Editing an antibody Fv against a Cytophagales RNA-binding protein

The target is an RNA-binding protein from Cytophagales, or possibly one domain of it: MEKFTLQKDEDFIQLNDLMKVLNWVGSGGEAKQIILSEQVTVNGSIEMRVRRKLHSGDKVQWGDLSAEIS

The starting Fv, numbered sequentially along each chain: VH: EVQLQESGPSLVKPSQTLSLTCSVTGDSVTSAQRSWIRKFPGNKLEYMGYINLNGSTFYHPSLKSRISITRDTSKNQYYLQLNSVTTEDTATYYCASIQKGVWGAGTTVTVSS VL: DIVLTQSPATLSVTPGDSVSLSCRASQSIFRLLHWYQQKSHESPRLLIKYASQSVSGIPSRFSGSGSGTDFTLSINSVETEDFGMYFCQQLLSRLFTFGGGTKLEIK

Modelled complex:
Amino acid sequence: MEKFTLQKDEDFIQLNDLMKVLNWVGSGGEAKQIILSEQVTVNGSIEMRVRRKLHSGDKVQWGDLSAEIS
Amino acid sequence: EVQLQESGPSLVKPSQTLSLTCSVTGDSVTSAQRSWIRKFPGNKLEYMGYINLNGSTFYHPSLKSRISITRDTSKNQYYLQLNSVTTEDTATYYCASIQKGVWGAGTTVTVSS
Amino acid sequence: DIVLTQSPATLSVTPGDSVSLSCRASQSIFRLLHWYQQKSHESPRLLIKYASQSVSGIPSRFSGSGSGTDFTLSINSVETEDFGMYFCQQLLSRLFTFGGGTKLEIK
């Protein structure tokens, strides 16, 4: 489980941006297609919103890659 | 580090159900997507399907009527069940982690009368 | 289904040669492609992730390039342990299809 720490002035990061920052994908287009193909979960539920806001405590999974927002 | 190990019968008769076990170590079976893949004689690989963290599944369309992937959290295992097998189901079966590219050692299953 | 076409089906080379293996996708898969090596009686080994990213423990003579529909695995100065099967796999679709493979064999 990777940890991703929000900046002091940020309350959230968008799901597509998180996937890029963690190098799970190389572009927003890659993130979008993976999310829309029902491959990504947030807190155990399939997430289809490409720009889903992720707050501290949220857990994100794509297959065997995972991260927690802190 | 996650490790995957397949187990089950090496011989299954036509029309029977093929049942395989993947034992997971170094990680919880529910913390990642858990996949099955098979390799036919002649080196063709086929992705069979997965069980996701929440227990939802995805199956190859050609297998959807015959395949079931399940898990047992208390044993840290997940399973492949393939019903109504024929000789065309003879293959080496692998459990795998797709994004990380980690595979078990594989188990060869022959379907023969 | 996303179809991956690998060519050539068989590639015969002498140790020390440099070679390129091709994988072509039926639609853009961006860079969402893994390359695997599989030797006889072994499980597949990940060589290159996401088209061009190196994998820990893999010799630097292996490299990957391409994006979209055309991908290449390059082996610089083939060694005797490199002979075997090579597969590509796409990760864009949840039906994670594979190419038909290229057999690398000694000439």

However plausible they seem, the structures and binding effects described here are computed predictions, not measurements.

1. What happens with heavy-chain Q99→S, in CDR-H3? The variant scores below the reference, which is the starting design. Heavy-chain Q99 lies against the target's W62, G63 and L65, and hydrogen-bonds to target D64 through both its backbone and its side chain. With serine, the complex has no reliable modelled arrangement. Serine is probably too short to cover that surface or to reach the D64 backbone as the glutamine amide does.

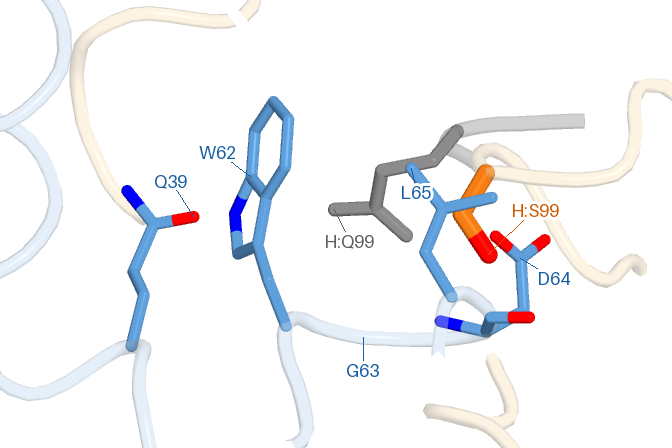
Heavy-chain Q99→S, laid onto the reference's pose, with the old side chain gray, the new one orange and target Q39, W62, G63, D64 and L65 blue. Dashes in these pictures mark polar contacts in a single prediction; the text counts only contacts that most of the models share.

2. How does light-chain L92→E fare in CDR-L3? It comes out far behind in the prediction. The leucine rests on Q33 in the target's helix, while its backbone hydrogen-bonds to target Q39. The glutamate variant cannot be placed with confidence. A likely reason is that it trades a nonpolar contact for a negative charge, facing a region that already carries target E30 and E38.

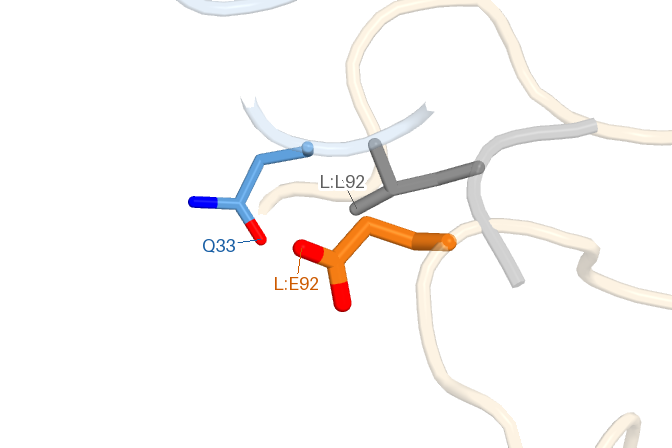
Light-chain L92→E beside target Q33.

3. Does heavy-chain N52→S, in CDR-H2, make a difference? This edit is predicted to be harmful. The asparagine only grazes T41 on a target strand, yet its replacement leaves the docking uncertain. So faint a contact does not explain the loss, though the longer amide side chain may offer polar interactions or loop support that serine cannot.

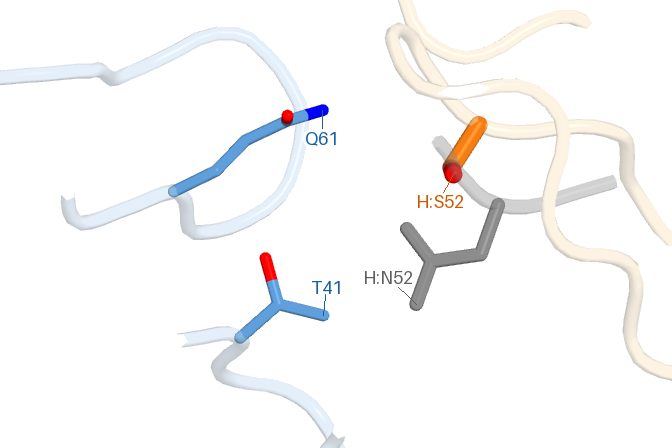
Heavy-chain N52→S near target T41 and Q61.

4. What does heavy-chain S31→H do in CDR-H1? Predicted affinity rises, and the variant becomes the reference. Neither the serine nor the histidine keeps a lasting contact with the target, so the contacts offer no explanation. The effect could be indirect, perhaps through the shape of a loop whose next residues, heavy-chain A32 and Q33, meet target D64 and G63.

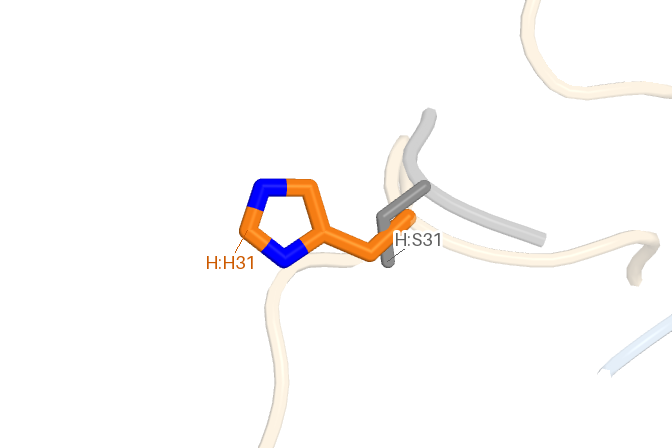
Heavy-chain S31→H, with no target residue close enough to be drawn.

5. How does light-chain R94→F, in CDR-L3, compare with the new reference? It is far inferior by the score. The arginine lies along the target's loop residues E38 and Q39 and forms a salt bridge with E38. With phenylalanine, no dependable binding mode emerges. An aromatic ring supplies bulk but cannot pair with a carboxylate, which suggests that the positive charge matters here.

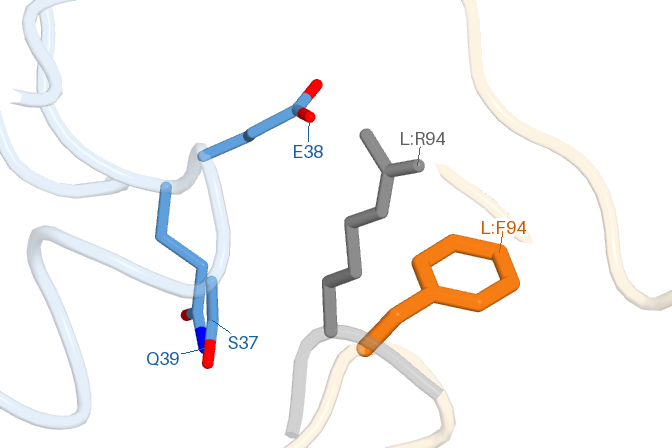
Light-chain R94→F with target S37, E38 and Q39.

6. What follows from heavy-chain N54→D in CDR-H2? The edit is predicted to be harmless but no help, and the reference keeps asparagine. Its amide donates a hydrogen bond to the backbone of target G44, whereas aspartate, lacking that donor, merely brushes G44. Elsewhere, light-chain R31 gains a hydrogen bond to the backbone of target V25 and settles against target G26, which may offset the loss.

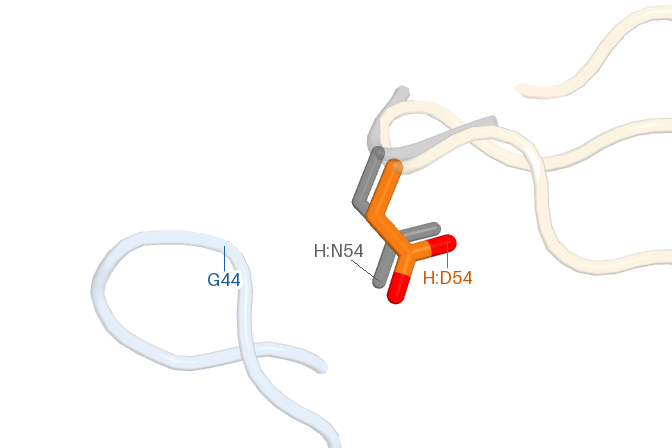
Heavy-chain N54→D next to target G44.

7. What is the effect of light-chain S93→G in CDR-L3? Predicted affinity falls sharply. The serine makes only glancing contact with target Q39, but the glycine variant has no well-defined position on the target. The direct contact seems too small to account for this. Glycine allows the backbone more freedom, so it may loosen the loop that presents light-chain L92 and R94 on either side.

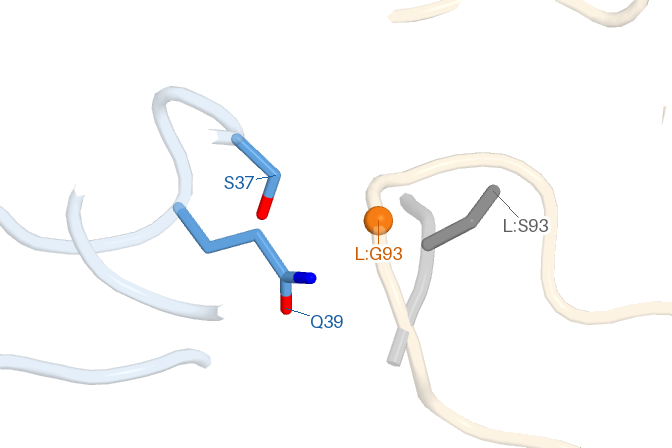
Light-chain S93→G, laid onto the reference's pose, near target S37 and Q39.

8. Where does light-chain Y50→M, in CDR-L2, land? It comes out ahead in the prediction and is carried forward. In the reference, the tyrosine only skims the target's W24, W62 and L65, and methionine likewise skims W24 and W62. Meanwhile, the heavy-chain K100 side chain loses its hydrogen bond to the target D64 backbone, and light-chain F30 stops packing against target G29. These changes do not explain the gain, although a flexible nonpolar side chain may fit beside the tryptophans more easily than a rigid ring.

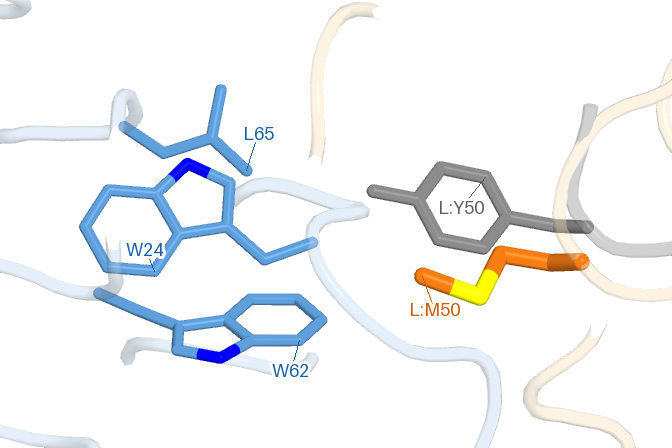
Light-chain Y50→M among target W24, W62 and L65.

9. What does light-chain L92→E do now that light-chain M50 is in place? The variant scores below the reference. This time it can be placed, and glutamate keeps the leucine's contacts: packing against target Q33 and backbone hydrogen bonds to target S37 and Q39. Light-chain F30 even regains target G29, and light-chain R31 adds packing and a salt bridge with target E30. The loss despite these additions suggests a cost to holding a carboxylate against this acidic part of the target.

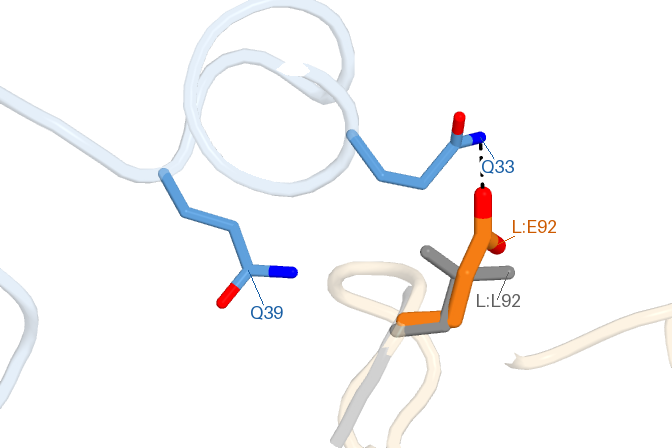
Light-chain L92→E with target Q33 and Q39.

10. How does heavy-chain Q99→R perform in CDR-H3? It is predicted to be very harmful. Glutamine still packs against target W62, G63 and L65 and hydrogen-bonds to D64, while the arginine variant yields no trustworthy complex. A positive charge might look attractive near an aspartate, but the glutamine side chain bonds to the D64 backbone. Since the shorter serine also loses, the site appears to favor glutamine's particular length and neutral amide.

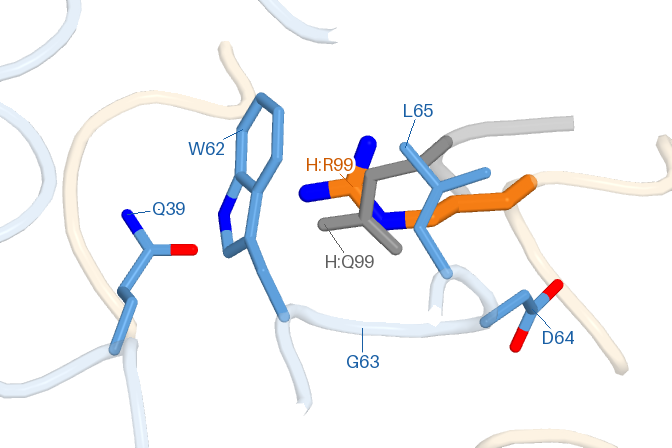
Heavy-chain Q99→R with target Q39, W62, G63, D64 and L65.

11. What comes of light-chain L92→I in CDR-L3? The variant is superior by the score and takes over as the reference. Isoleucine preserves the packing on target Q33 and the backbone hydrogen bonds to target S37 and Q39, and light-chain F30 again rests on target G29. That F30 contact also appears with glutamate, so it is not sufficient for a gain. More plausibly, isoleucine keeps the position nonpolar while its branch near the backbone steadies the loop.

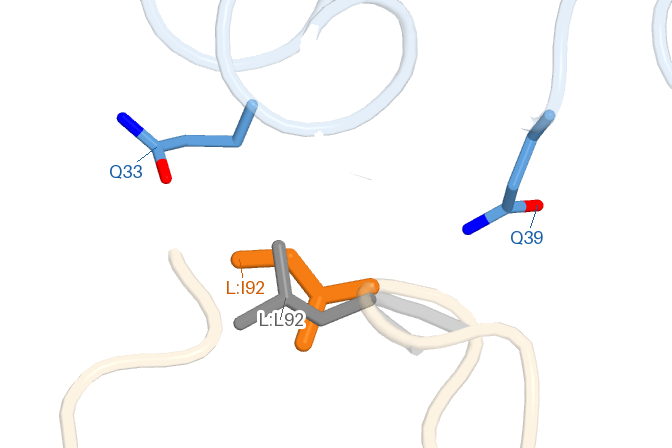
Light-chain L92→I with target Q33 and Q39.

12. And what of heavy-chain I98→L in CDR-H3? It scores far below the reference. The isoleucine's backbone hydrogen-bonds to target D64, but leucine loses this bond and is left with only a faint touch. Light-chain F96 also stops packing against target Q39. The two side chains are isomers, so the likely cause is shape: moving the branch outward may shift the backbone away from its partner.

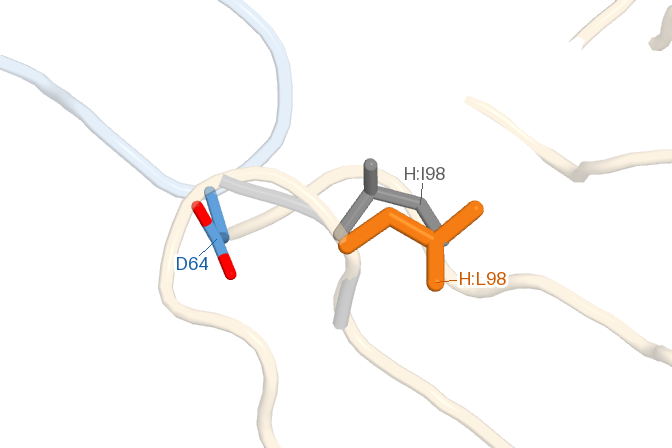
Heavy-chain I98→L beside target D64.

13. What happens when CDR-H1 takes heavy-chain Q33→A? The edit is predicted to be helpful, and it joins the reference. Like the glutamine, alanine packs against target G63 and makes a backbone-to-backbone hydrogen bond with it, so the long side chain is not needed for either contact. Heavy-chain L53 now packs against target G44, and light-chain R94 gains a hydrogen bond to the backbone of target S37. Removing bulk may let the Fv seat more closely.

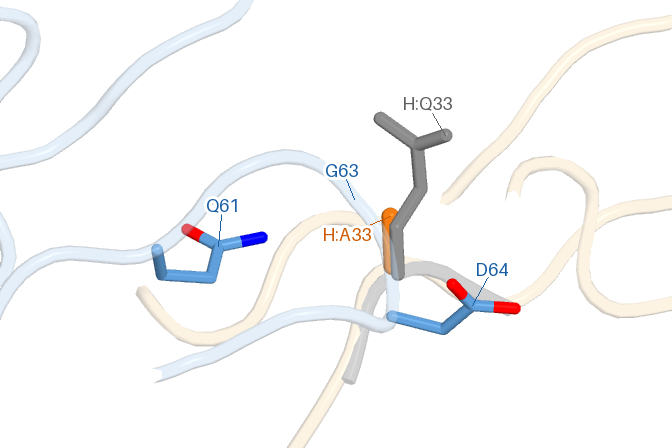
Heavy-chain Q33→A near target Q61, G63 and D64.

14. How does heavy-chain Q99→R fare alongside light-chain I92 and heavy-chain A33? Predicted affinity drops steeply. Here arginine can be placed: it hydrogen-bonds to target Q39, lies across target W62, G63, D64 and L65, and keeps its backbone bond to D64. However, glutamine's side-chain bond to the D64 backbone is gone. Heavy-chain I98 also loses its bond to target D64, heavy-chain L53 its packing on target G44, and light-chain L91 its packing on target W62. The larger side chain seems to win its contacts by displacing those of other residues.

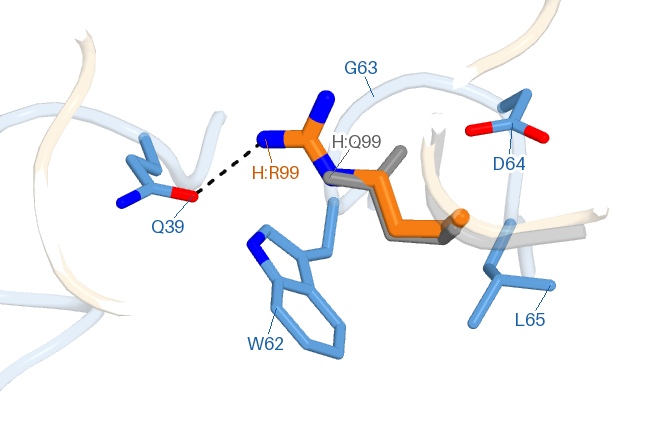
Heavy-chain Q99→R in the updated reference, with target Q39, W62, G63, D64 and L65.

15. What does heavy-chain I98→L give with heavy-chain A33 present? It comes out far behind in the prediction. Once more, the backbone hydrogen bond to target D64 gives way to a marginal contact, this time with no accompanying loss elsewhere. The repeat strengthens the inference that isoleucine's shape holds the CDR-H3 backbone where D64 can engage it.

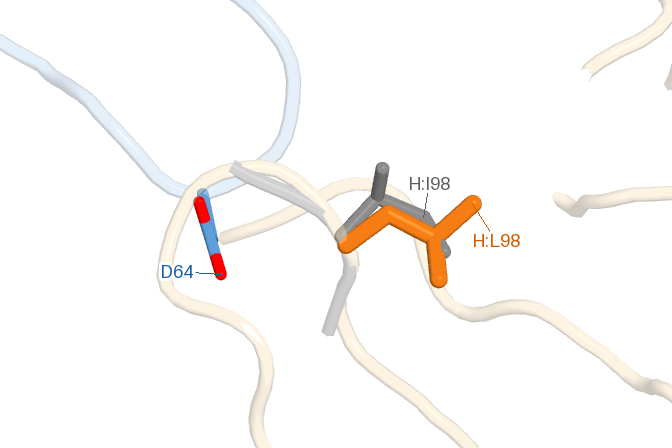
Heavy-chain I98→L in the updated reference, beside target D64.

16. How does light-chain R31→T turn out in CDR-L1? It scores about level with the reference, which keeps arginine. The arginine engages E30 on the target's helix through a backbone hydrogen bond and a salt bridge. Threonine retains the backbone bond and replaces the salt bridge with a hydrogen bond from its hydroxyl. A neutral donor therefore appears to serve about as well as a charge here.

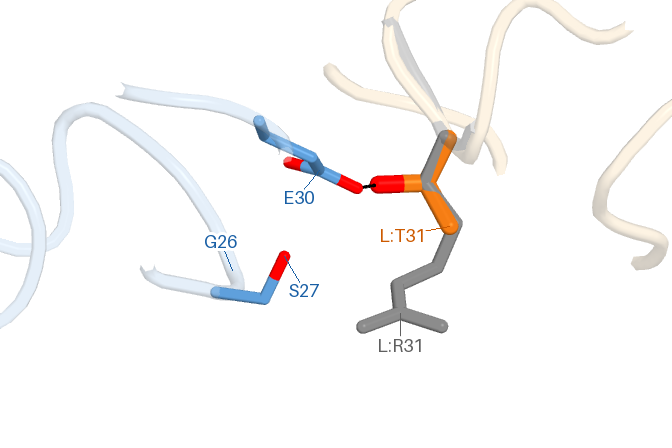
Light-chain R31→T with target G26, S27 and E30.

The best design overall carries heavy-chain S31→H and Q33→A together with light-chain Y50→M and L92→I. It scores far above the starting design, and its interface is predicted with confidence: VH: EVQLQESGPSLVKPSQTLSLTCSVTGDSVTHAARSWIRKFPGNKLEYMGYINLNGSTFYHPSLKSRISITRDTSKNQYYLQLNSVTTEDTATYYCASIQKGVWGAGTTVTVSS VL: DIVLTQSPATLSVTPGDSVSLSCRASQSIFRLLHWYQQKSHESPRLLIKMASQSVSGIPSRFSGSGSGTDFTLSINSVETEDFGMYFCQQLISRLFTFGGGTKLEIK

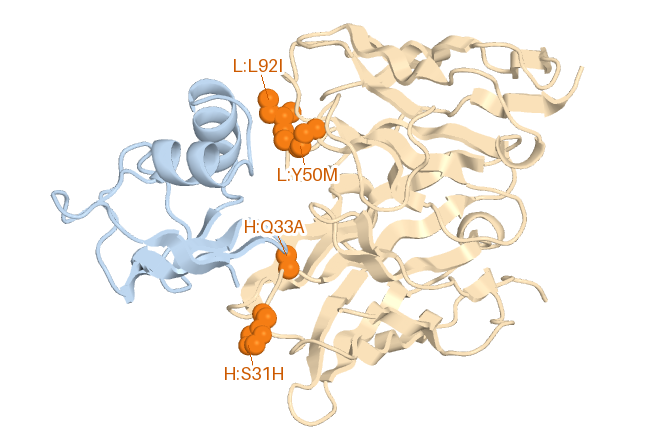
The whole final complex, with the target pale blue, the binder pale orange and the side chains that differ from the start as orange spheres.

What, then, does this target want from a binder? Around target W62 to L65, the predictions favor a precisely placed CDR-H3. The backbones of heavy-chain I98, Q99 and K100 hydrogen-bond to target D64, with isoleucine preferred at 98 and glutamine at 99. A small heavy-chain A33 suits target G63. In CDR-H2, heavy-chain N52 is worth keeping, and in the final model it hydrogen-bonds to target Q61.

Along the target's helix and the following E38 and Q39, the predictions favor nonpolar light-chain I92, serine at light-chain 93 and positively charged light-chain R94 paired with E38. Light-chain F30, L32 and F96 add nonpolar packing, though no variant tests them. Light-chain 31 accepts either arginine or threonine opposite target E30, and heavy-chain 54 either asparagine or aspartate. Light-chain M50, which ends up against target V25, and heavy-chain H31 are both favored for less clear reasons.

The predictions argue against serine or arginine at heavy-chain 99, leucine at heavy-chain 98 and serine at heavy-chain 52. They also disfavor glutamate at light-chain 92, glycine at light-chain 93 and phenylalanine at light-chain 94. Added contacts alone are a poor guide here, and the favored designs preserve the hydrogen bonds from the CDR-H3 backbone to target D64 and from the CDR-L3 backbone to target Q39.